Nanobody variants against a DUF3060 domain-containing protein

The target was a DUF3060 domain-containing protein from Roseateles.

Target sequence: MICTIAIAALPLSVHAQPKGVGAIEVNDKVISISGNGHQRTFPCNGRKLEVMGSDHVVTTTGECSHVDVSGANNTVNTAIQAKGVLEVAGANQKVNWKAAGEIRQEISGSDHRIVRVP

Starting nanobody sequence: QVKLQESGGGLVQPGESLTLSCAVSVRDFRLSSVGWYRQAPGKQREMVASITSEGSTDYLDSVKGRFTVSRDNTKNTVKLQMNSLKPEDTAIYYCNADIRTEGTFIRYWGQGTQVTVSS

This is the structural model for those sequences.
């Protein structure tokens, strides 16, 4: 009696990320995230990244021309083009940024952790 | 991180004076300039006055002769003396400080203080 073990290919188990609320607009010029609690990754492709609202975790691939983080308690991991701009406002923003050249920063508000990374 | 806090705003009559003050929380030997911007409702934020570490000043044309910016490096404060106030001077006034460091130019902003000149 031959017992045949069928090995079913299990789908890769991916734990669902908490779904955020609020608008996300993506077009050829801007990536705009608003509301609360989005956890997303976008290819920036020289666009402007806008992160507004609260408790977002946003990571980009490629380089952004402009990154604007406002509201509260957002985490952004991004790369910025040479001569690009980083704006950070509001409260308790965590921004890890990298760039191959010089950038300009505009910083307001309180309790931010803005760090250049390798 | 440089922290800026404005004070001295309020409601005044035309022709009166106010002094705005800005406390800078840390001494930073790399500060290139400090100054004042304002933003009226529905308008873009505009530079009002700036002062460099060497004491050179620059002013918005419409405030020249009425406003004087000064800095006190021993108290880490920047002041804006505003004389002969006009209704057109009504705005939120923001202190700023500029730093160049590590391949980046950083402009820090305070939270703003309201100046209202009644009409």
């Amino acid at each position: 009696m031959i017992c045949t073990i069928a090995i079913a290919a299990l789908p890769l188990s991916v734990h669902a990320q908490p779904k955020g609320v609020g608008a996300i607009e993506v077009n050829d010029k801007v990536i705009s995230i608003s509301g609360n609690g989005h956890q997303r990754t976008f290819p920036c492709n020289g666009r402007k990244l806008e992160v507004m609202g609260s408790d977002h975790v946003v990571t980009t691939t490629g380089e952004c021309s402009h990154v604007d983080v406002s509201g509260a308690n957002n985490t952004v991991n991004t790369a910025i083009q040479a001569k690009g701009v980083l704006e950070v406002a509001g409260a308790n923003q965590k921004v890890n940024w990298k760039a191959a050249g010089e950038i300009r920063q505009e910083i307001s508000g309180s309790d931010h952790r803005i760090v250049r990374v390798p | 991180q440089v922290k800026l806090q404005e004070s001295g705003g309020g409601l005044v009559q035309p022709g009166e004076s106010l002094t705005l003050s800005c406390a800078v929380s840390v001494r930073d030997f790399r500060l290139s300039s400090v100054g004042w911007y304002r933003q009226a409702p529905g308008k873009q934020r505009e530079m009002v006055a700036s002062i460099t570490s060497e004491g050179s000043t620059d002013y918005l044309d419409s405030v020249k002769g009425r406003f004087t910016v000064s800095r006190d490096n021993t108290k880490n404060t920047v002041k804006l003396q505003m004389n002969s106030l006009k209704p057109e001077d009504t705005a939120i006034y923001y202190c700023n400080a500029d730093i160049r460091t590590e391949g980046t130019f950083i402009r820090y902003w305070g939270q703003g203080t309201q100046v209202t000149v009644s009409s």

All structures here were computed, and the changes in binding estimated from them have not been tested by experiment.

The first variant carried Phe105→Tyr in the binder's CDR3, and its predicted binding was far weaker than that of the starting design. Phe105 had formed backbone hydrogen bonds with target Ile103 and Gln105 and rested against target Arg104. With tyrosine, the nanobody could not be placed reliably on the target. The old contacts did not explain so large an effect from an added hydroxyl. The starting design remained the template, meaning the best design so far and the basis of the next variant.

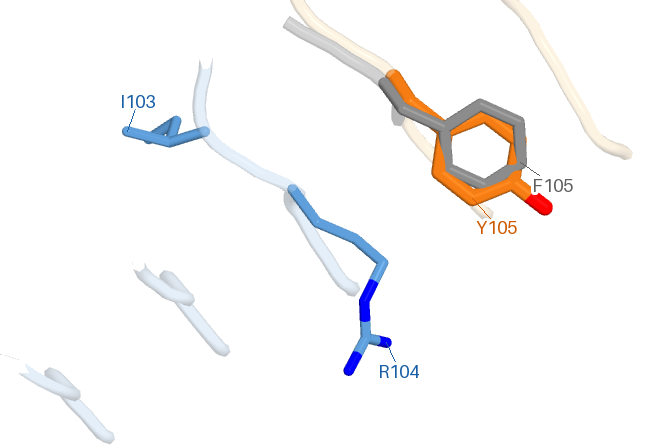
Binder Phe105→Tyr, with the old side chain in gray, the new one in orange, and target Ile103 and Arg104 in blue. The close-ups each come from a single predicted structure, whose polar contacts are dashed; some don't hold up in repeat predictions, and the text doesn't count them.

Gly103→Ala/Tyr108→His ranked far worse than the template. Binder Gly103 had only grazed target Gly101, Glu102, Ile103 and Arg116, while binder Tyr108 had leaned on target Ile107. The variant had no dependable binding geometry. The smaller, more polar histidine may have covered the isoleucine poorly, but its effect could not be separated from the alanine's.

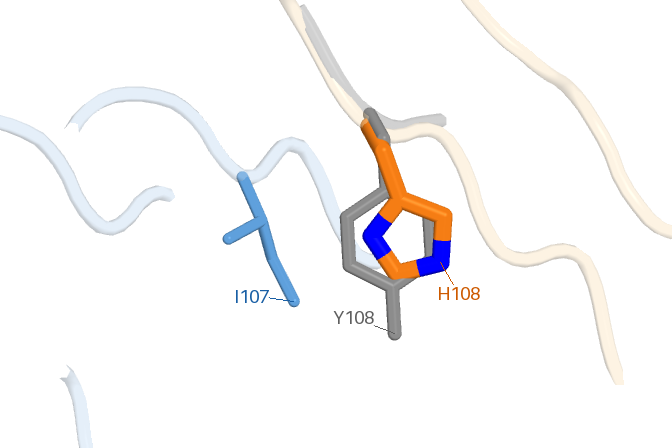
Binder Tyr108→His beside target Ile107, with the variant overlaid on the template's pose.

Arg100→Asn/Tyr108→Arg was predicted to diminish binding greatly. Binder Arg100 had formed a salt bridge with target Glu102, which a neutral asparagine cannot reproduce. The other replacement put a charge where the tyrosine had met the hydrophobic target Ile107. Either change could have contributed, and the modelled complex was too uncertain to show new contacts.

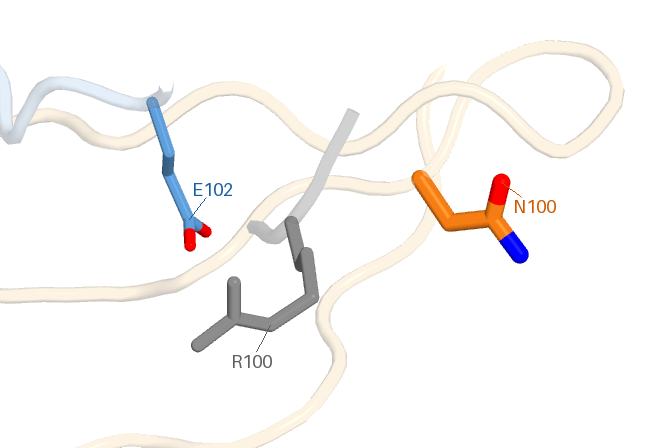
Binder Arg100→Asn near target Glu102, with the variant superimposed on the template's pose.

With Ile106→His/Arg107→Lys, the modelled interface deteriorated sharply. Binder Ile106 had lain against target Gln105 and Ile107. Binder Arg107 had formed backbone hydrogen bonds with those same residues, as in paired β-strands, and touched target Glu106. The variant found no convincing placement, so keeping a positive charge at binder position 107 was not enough in this combination.

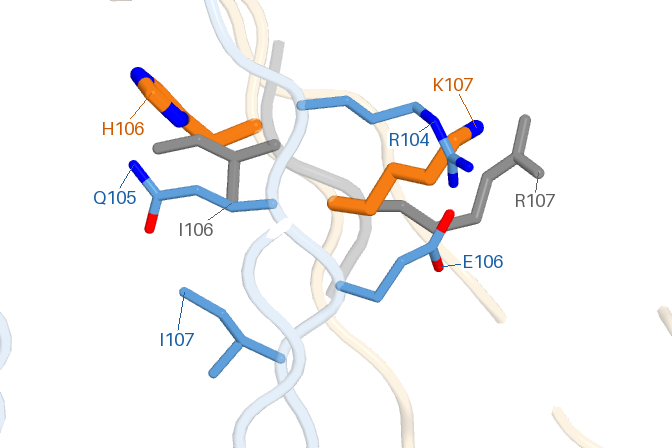
Binder Ile106→His/Arg107→Lys, overlaid on the template's pose, with target Arg104, Gln105, Glu106 and Ile107.

The Phe105→Val/Arg107→Leu variant was expected to be a much weaker binder. The original residues had paired with the target backbone at Ile103, Gln105 and Ile107 and contacted the intervening Arg104 and Glu106. No trustworthy complex emerged after the change. Valine and leucine can make the same backbone bonds, which suggested that the side chain also mattered at one or both positions.

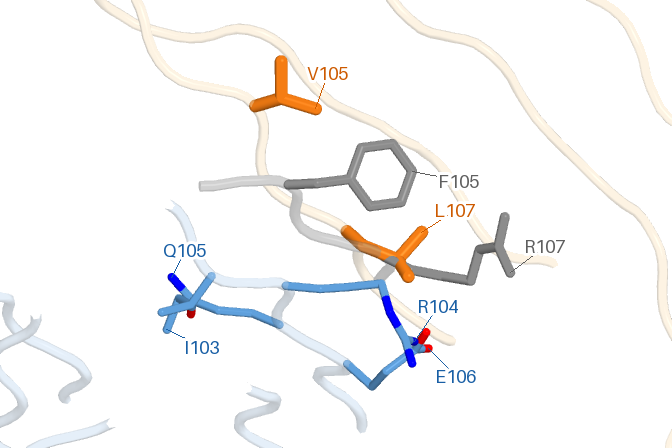
Binder Phe105→Val/Arg107→Leu, placed on the template's pose, alongside target Ile103, Arg104, Gln105 and Glu106.

Predicted binding was far weaker for Gly103→Leu/Arg107→Ile, and its position on the target was unresolved. Leucine added bulk where binder Gly103 had made only glancing contact. Isoleucine removed the long, positive side chain next to the acidic target Glu106. That lost charge pairing was a plausible cost, though neither replacement was tested alone.

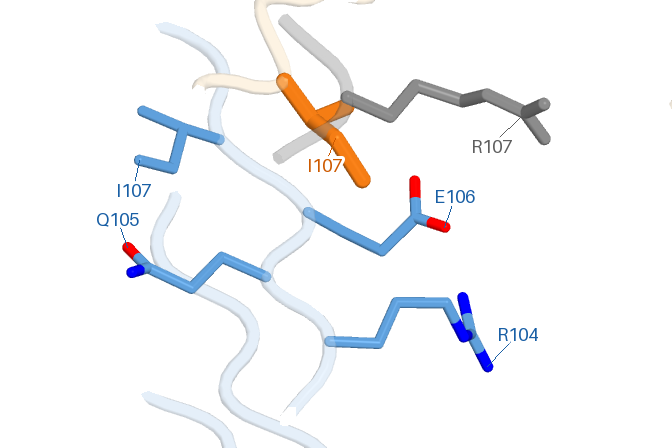
Binder Arg107→Ile, overlaid on the template's pose, with target Arg104, Gln105, Glu106 and Ile107.

Thr104→Asp/Phe105→Tyr ranked far below the template. Binder Thr104 had sat against target Ile103 and hydrogen-bonded to that residue's backbone and to target Gln105. The variant gave no reliable arrangement to compare. A carboxylate may be ill suited beside the isoleucine, but Phe105→Tyr alone had already caused a large drop, so the aspartate's share was unknown.

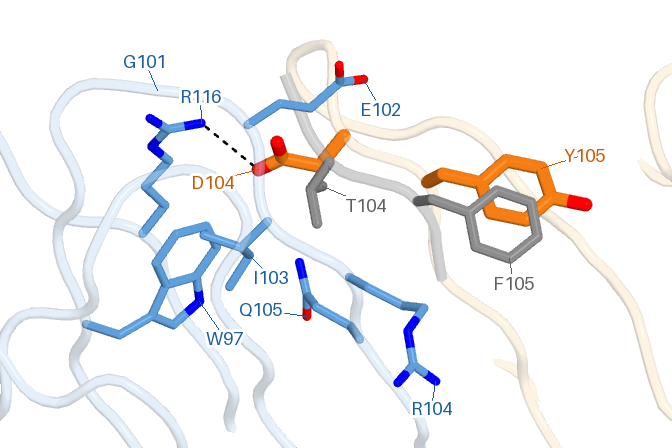
Binder Thr104→Asp/Phe105→Tyr among target residues including Trp97, Ile103, Arg104 and Gln105.

Gly103→Tyr/Phe105→Tyr was predicted to boost binding and became the template. Where glycine had hardly reached the target, binder Tyr103 formed a backbone hydrogen bond with target Ile103 and lay against target Arg116. Binder Tyr105 kept the contacts of the phenylalanine. Elsewhere, binder Gln1 gained contact with target Asp111, and binder Glu102 lost its backbone hydrogen bond to target Arg116. Comparison with Phe105→Tyr alone showed that Tyr103 made the difference, probably by extending the strand pairing and giving the arginine a broad surface to rest on. Whether Tyr105 was any better than phenylalanine in this setting was not established.

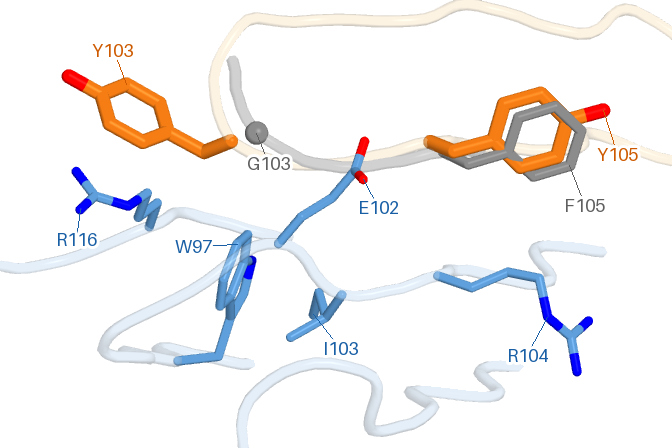
Binder Gly103→Tyr/Phe105→Tyr with target Trp97, Glu102, Ile103, Arg104 and Arg116.

The modelled interface deteriorated greatly with Tyr103→Gly/Tyr105→Thr. Binder Gly103 lost the backbone bond to target Ile103 and only brushed target Glu102 and Arg116. Binder Thr105 kept its backbone pairing with target Gln105 but lost that with Ile103, along with the Arg104 contact. Binder Gln1 also lost its contact with target Asp111 and a hydrogen bond to the backbone of target His112. One end of the paired strand appeared to fray without the two large side chains, and both tyrosines were retained.

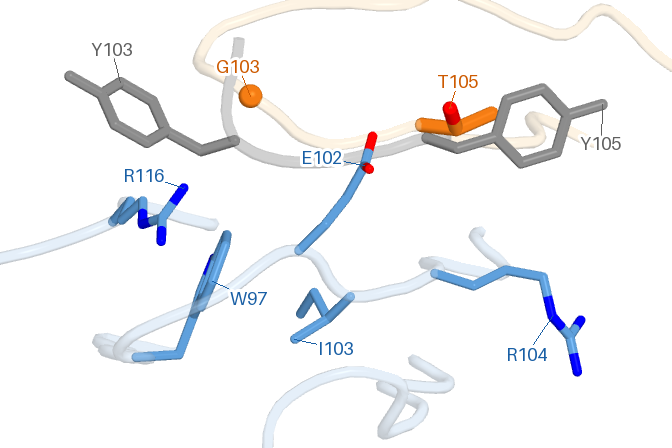
Binder Tyr103→Gly/Tyr105→Thr with target Trp97, Glu102, Ile103, Arg104 and Arg116.

Thr104→Ser gave stronger predicted binding and was carried forward. In the template, binder Thr104 had touched target Trp97 and Ile103 and hydrogen-bonded to the Ile103 backbone and to target Gln105. Serine kept the bond to Gln105 and fitted against Ile103 and Gln105, without the Trp97 contact or the bond to Ile103. Binder Tyr105 also lost contact with target Arg104. A smaller side chain may have let the strands settle together more easily, but the contacts gave no clear reason for the gain.

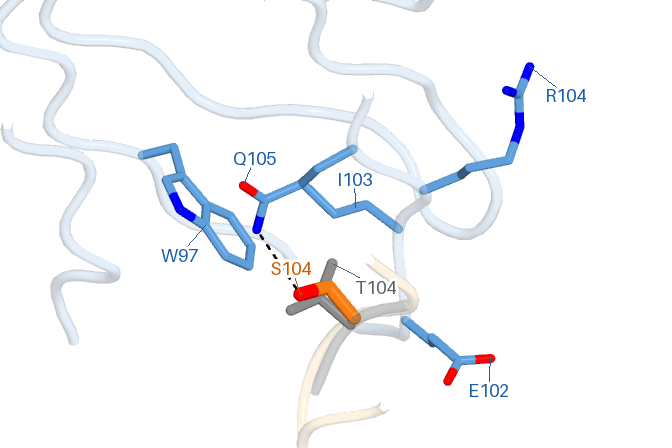
Binder Thr104→Ser surrounded by target Trp97, Glu102, Ile103, Arg104 and Gln105.

Ser56→Ile/Ser104→Ala ranked far worse and was not kept. Binder position 56, in CDR2, had no persistent contact with the target before or after. Binder Ala104 still sat against target Ile103 and Gln105 but lacked the serine's hydrogen bond to Gln105, while binder Tyr105 regained contact with target Arg104. This variant alone could not distinguish an effect of the alanine from an indirect effect of the isoleucine.

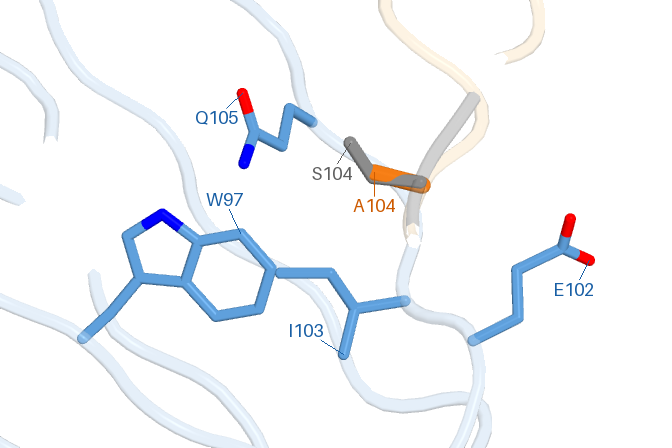
Binder Ser104→Ala with target Trp97, Glu102, Ile103 and Gln105.

The single replacement Arg107→Thr was expected to make a much weaker binder, so arginine stayed. Threonine preserved the backbone bonds to target Gln105 and Ile107 and the contact with target Glu106, but the nanobody shifted on the target. Arginine's length and positive charge may have helped to position the strand near the glutamate, although no salt bridge between them had been seen.

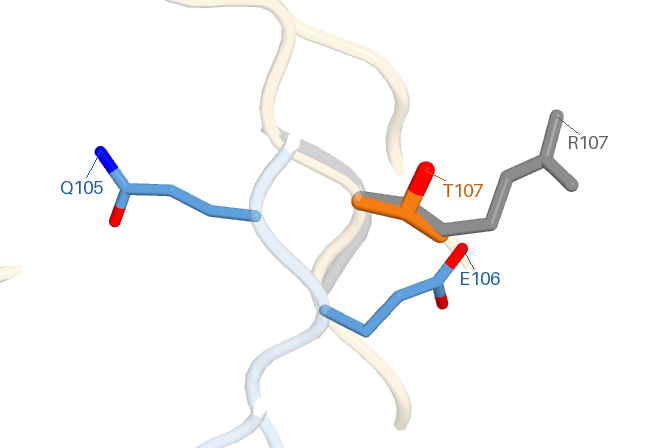
Binder Arg107→Thr beside target Gln105 and Glu106.

With Val34→Met/Ser104→Ala, the modelled interface improved, and both replacements entered the template. Neither valine nor methionine at binder position 34, in CDR1, made lasting contact with the target. Binder Ala104 again nestled against target Ile103 and Gln105 without the serine's hydrogen bond, and binder Arg107 lost contact with target Glu106. These contacts did not account for the gain. The opposite outcomes of the two alanine variants suggested that the serine hydroxyl was dispensable and that Met34, Ile56 or both acted indirectly, perhaps through the nanobody's own structure.

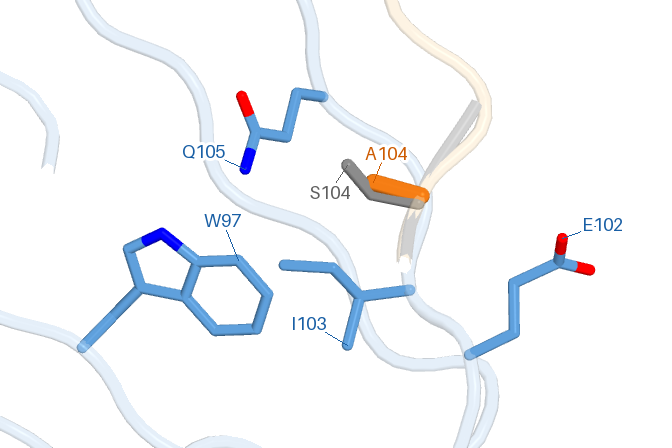
Binder Ser104→Ala next to target Trp97, Glu102, Ile103 and Gln105.

Tyr105→Ser/Ile106→Glu was predicted to diminish binding severely. Binder Tyr105 had paired with the backbone of target Ile103 and Gln105, and binder Ile106 had rested on target Gln105 and Ile107. The variant could not be positioned with any certainty. Serine and glutamate generally favor strands less than the residues they replaced, and a charge beside target Ile107 may have added to the cost.

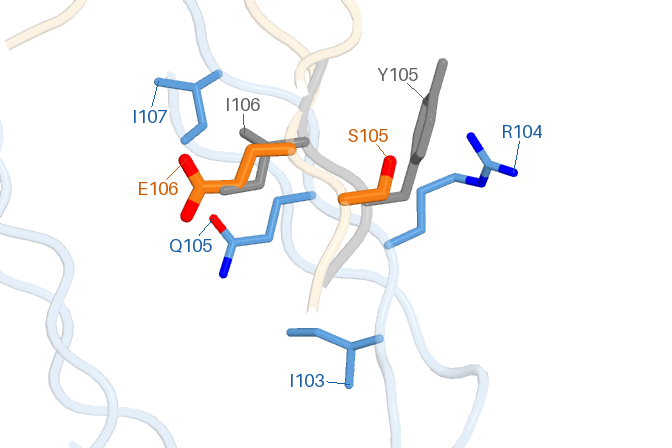
Binder Tyr105→Ser/Ile106→Glu, superimposed on the template's pose, with target Ile103, Arg104, Gln105 and Ile107.

Arg100→Lys left predicted binding essentially unchanged. Lysine maintained the salt bridge to target Glu102, and binder Arg107 regained contact with target Glu106. A positive charge on a long side chain therefore seemed sufficient at binder position 100. The template kept its arginine.

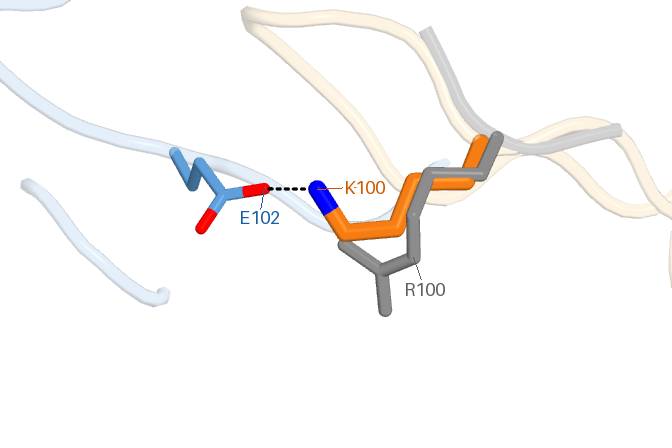
Binder Arg100→Lys beside target Glu102.

For Tyr105→Trp/Tyr108→His, predicted binding was far weaker, and no well-defined complex was obtained. Binder Tyr105 had been bonded to the backbone of target Ile103 and Gln105, and binder Tyr108 had lain against target Ile107. The bulkier tryptophan may have disturbed the pairing, or histidine may have been a poorer partner for the isoleucine. Both variants containing His108 fared badly, but each carried another replacement.

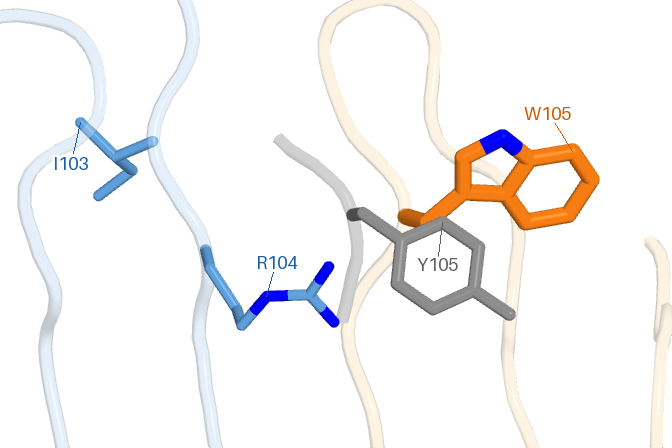
Binder Tyr105→Trp, overlaid on the template's pose, with target Ile103 and Arg104.

Tyr103→Leu/Tyr105→Met ranked worse than the template. Binder Leu103 kept the backbone bond to target Ile103 and the contact with target Arg116, and binder Met105 stayed paired with target Ile103 and Gln105. Binder Arg107 again touched target Glu106. Sizeable nonaromatic side chains thus supported the same pairing, and the contacts did not explain the decline. A flat ring may have been a better fit at one or both positions.

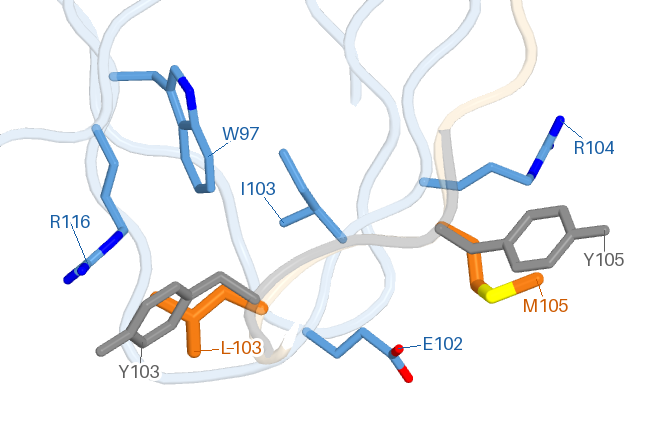
Binder Tyr103→Leu/Tyr105→Met with target Trp97, Glu102, Ile103, Arg104 and Arg116.

The best design overall differed from the start by Val34→Met/Gly103→Tyr/Thr104→Ala/Phe105→Tyr. It ranked far better than the starting nanobody, and its interface was predicted with confidence.

Final nanobody sequence: QVKLQESGGGLVQPGESLTLSCAVSVRDFRLSSMGWYRQAPGKQREMVASITSEGSTDYLDSVKGRFTVSRDNTKNTVKLQMNSLKPEDTAIYYCNADIRTEYAYIRYWGQGTQVTVSS

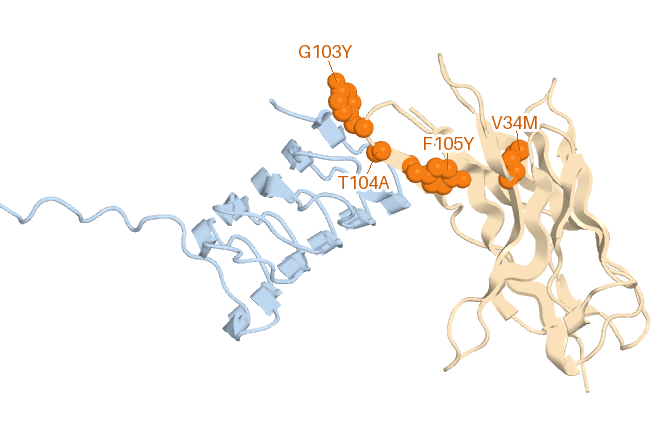
The final complex, with the target in pale blue, the binder in pale orange, and the side chains that differ from the start as orange spheres.

The predictions favored a binder that laid its CDR3 along the target strand from Ile103 to Ile107. Binder Tyr103, Tyr105, Arg107 and the framework residue Trp109 supplied the backbone pairing, and Trp109 also hydrogen-bonded to target Glu106. The preferred side chains on the binder were arginine or lysine at 100 for target Glu102, tyrosine at 103 against target Arg116, a small residue such as serine or alanine at 104, and arginine at 107. Tyrosine at 105 was favored only together with Tyr103. Binder Ile106 and Tyr108 provided hydrophobic cover for target Ile107, while any benefit from binder Met34 appeared to be indirect.

The clearest things to avoid in the binder, according to the predictions, were threonine at 107 and tyrosine at 105 while 103 remained glycine. Paired replacements also argued, less directly, against removing the charge at 100, placing a small residue or tryptophan at 105, putting histidine or a charged residue at 106 or 108, and introducing isoleucine at 56.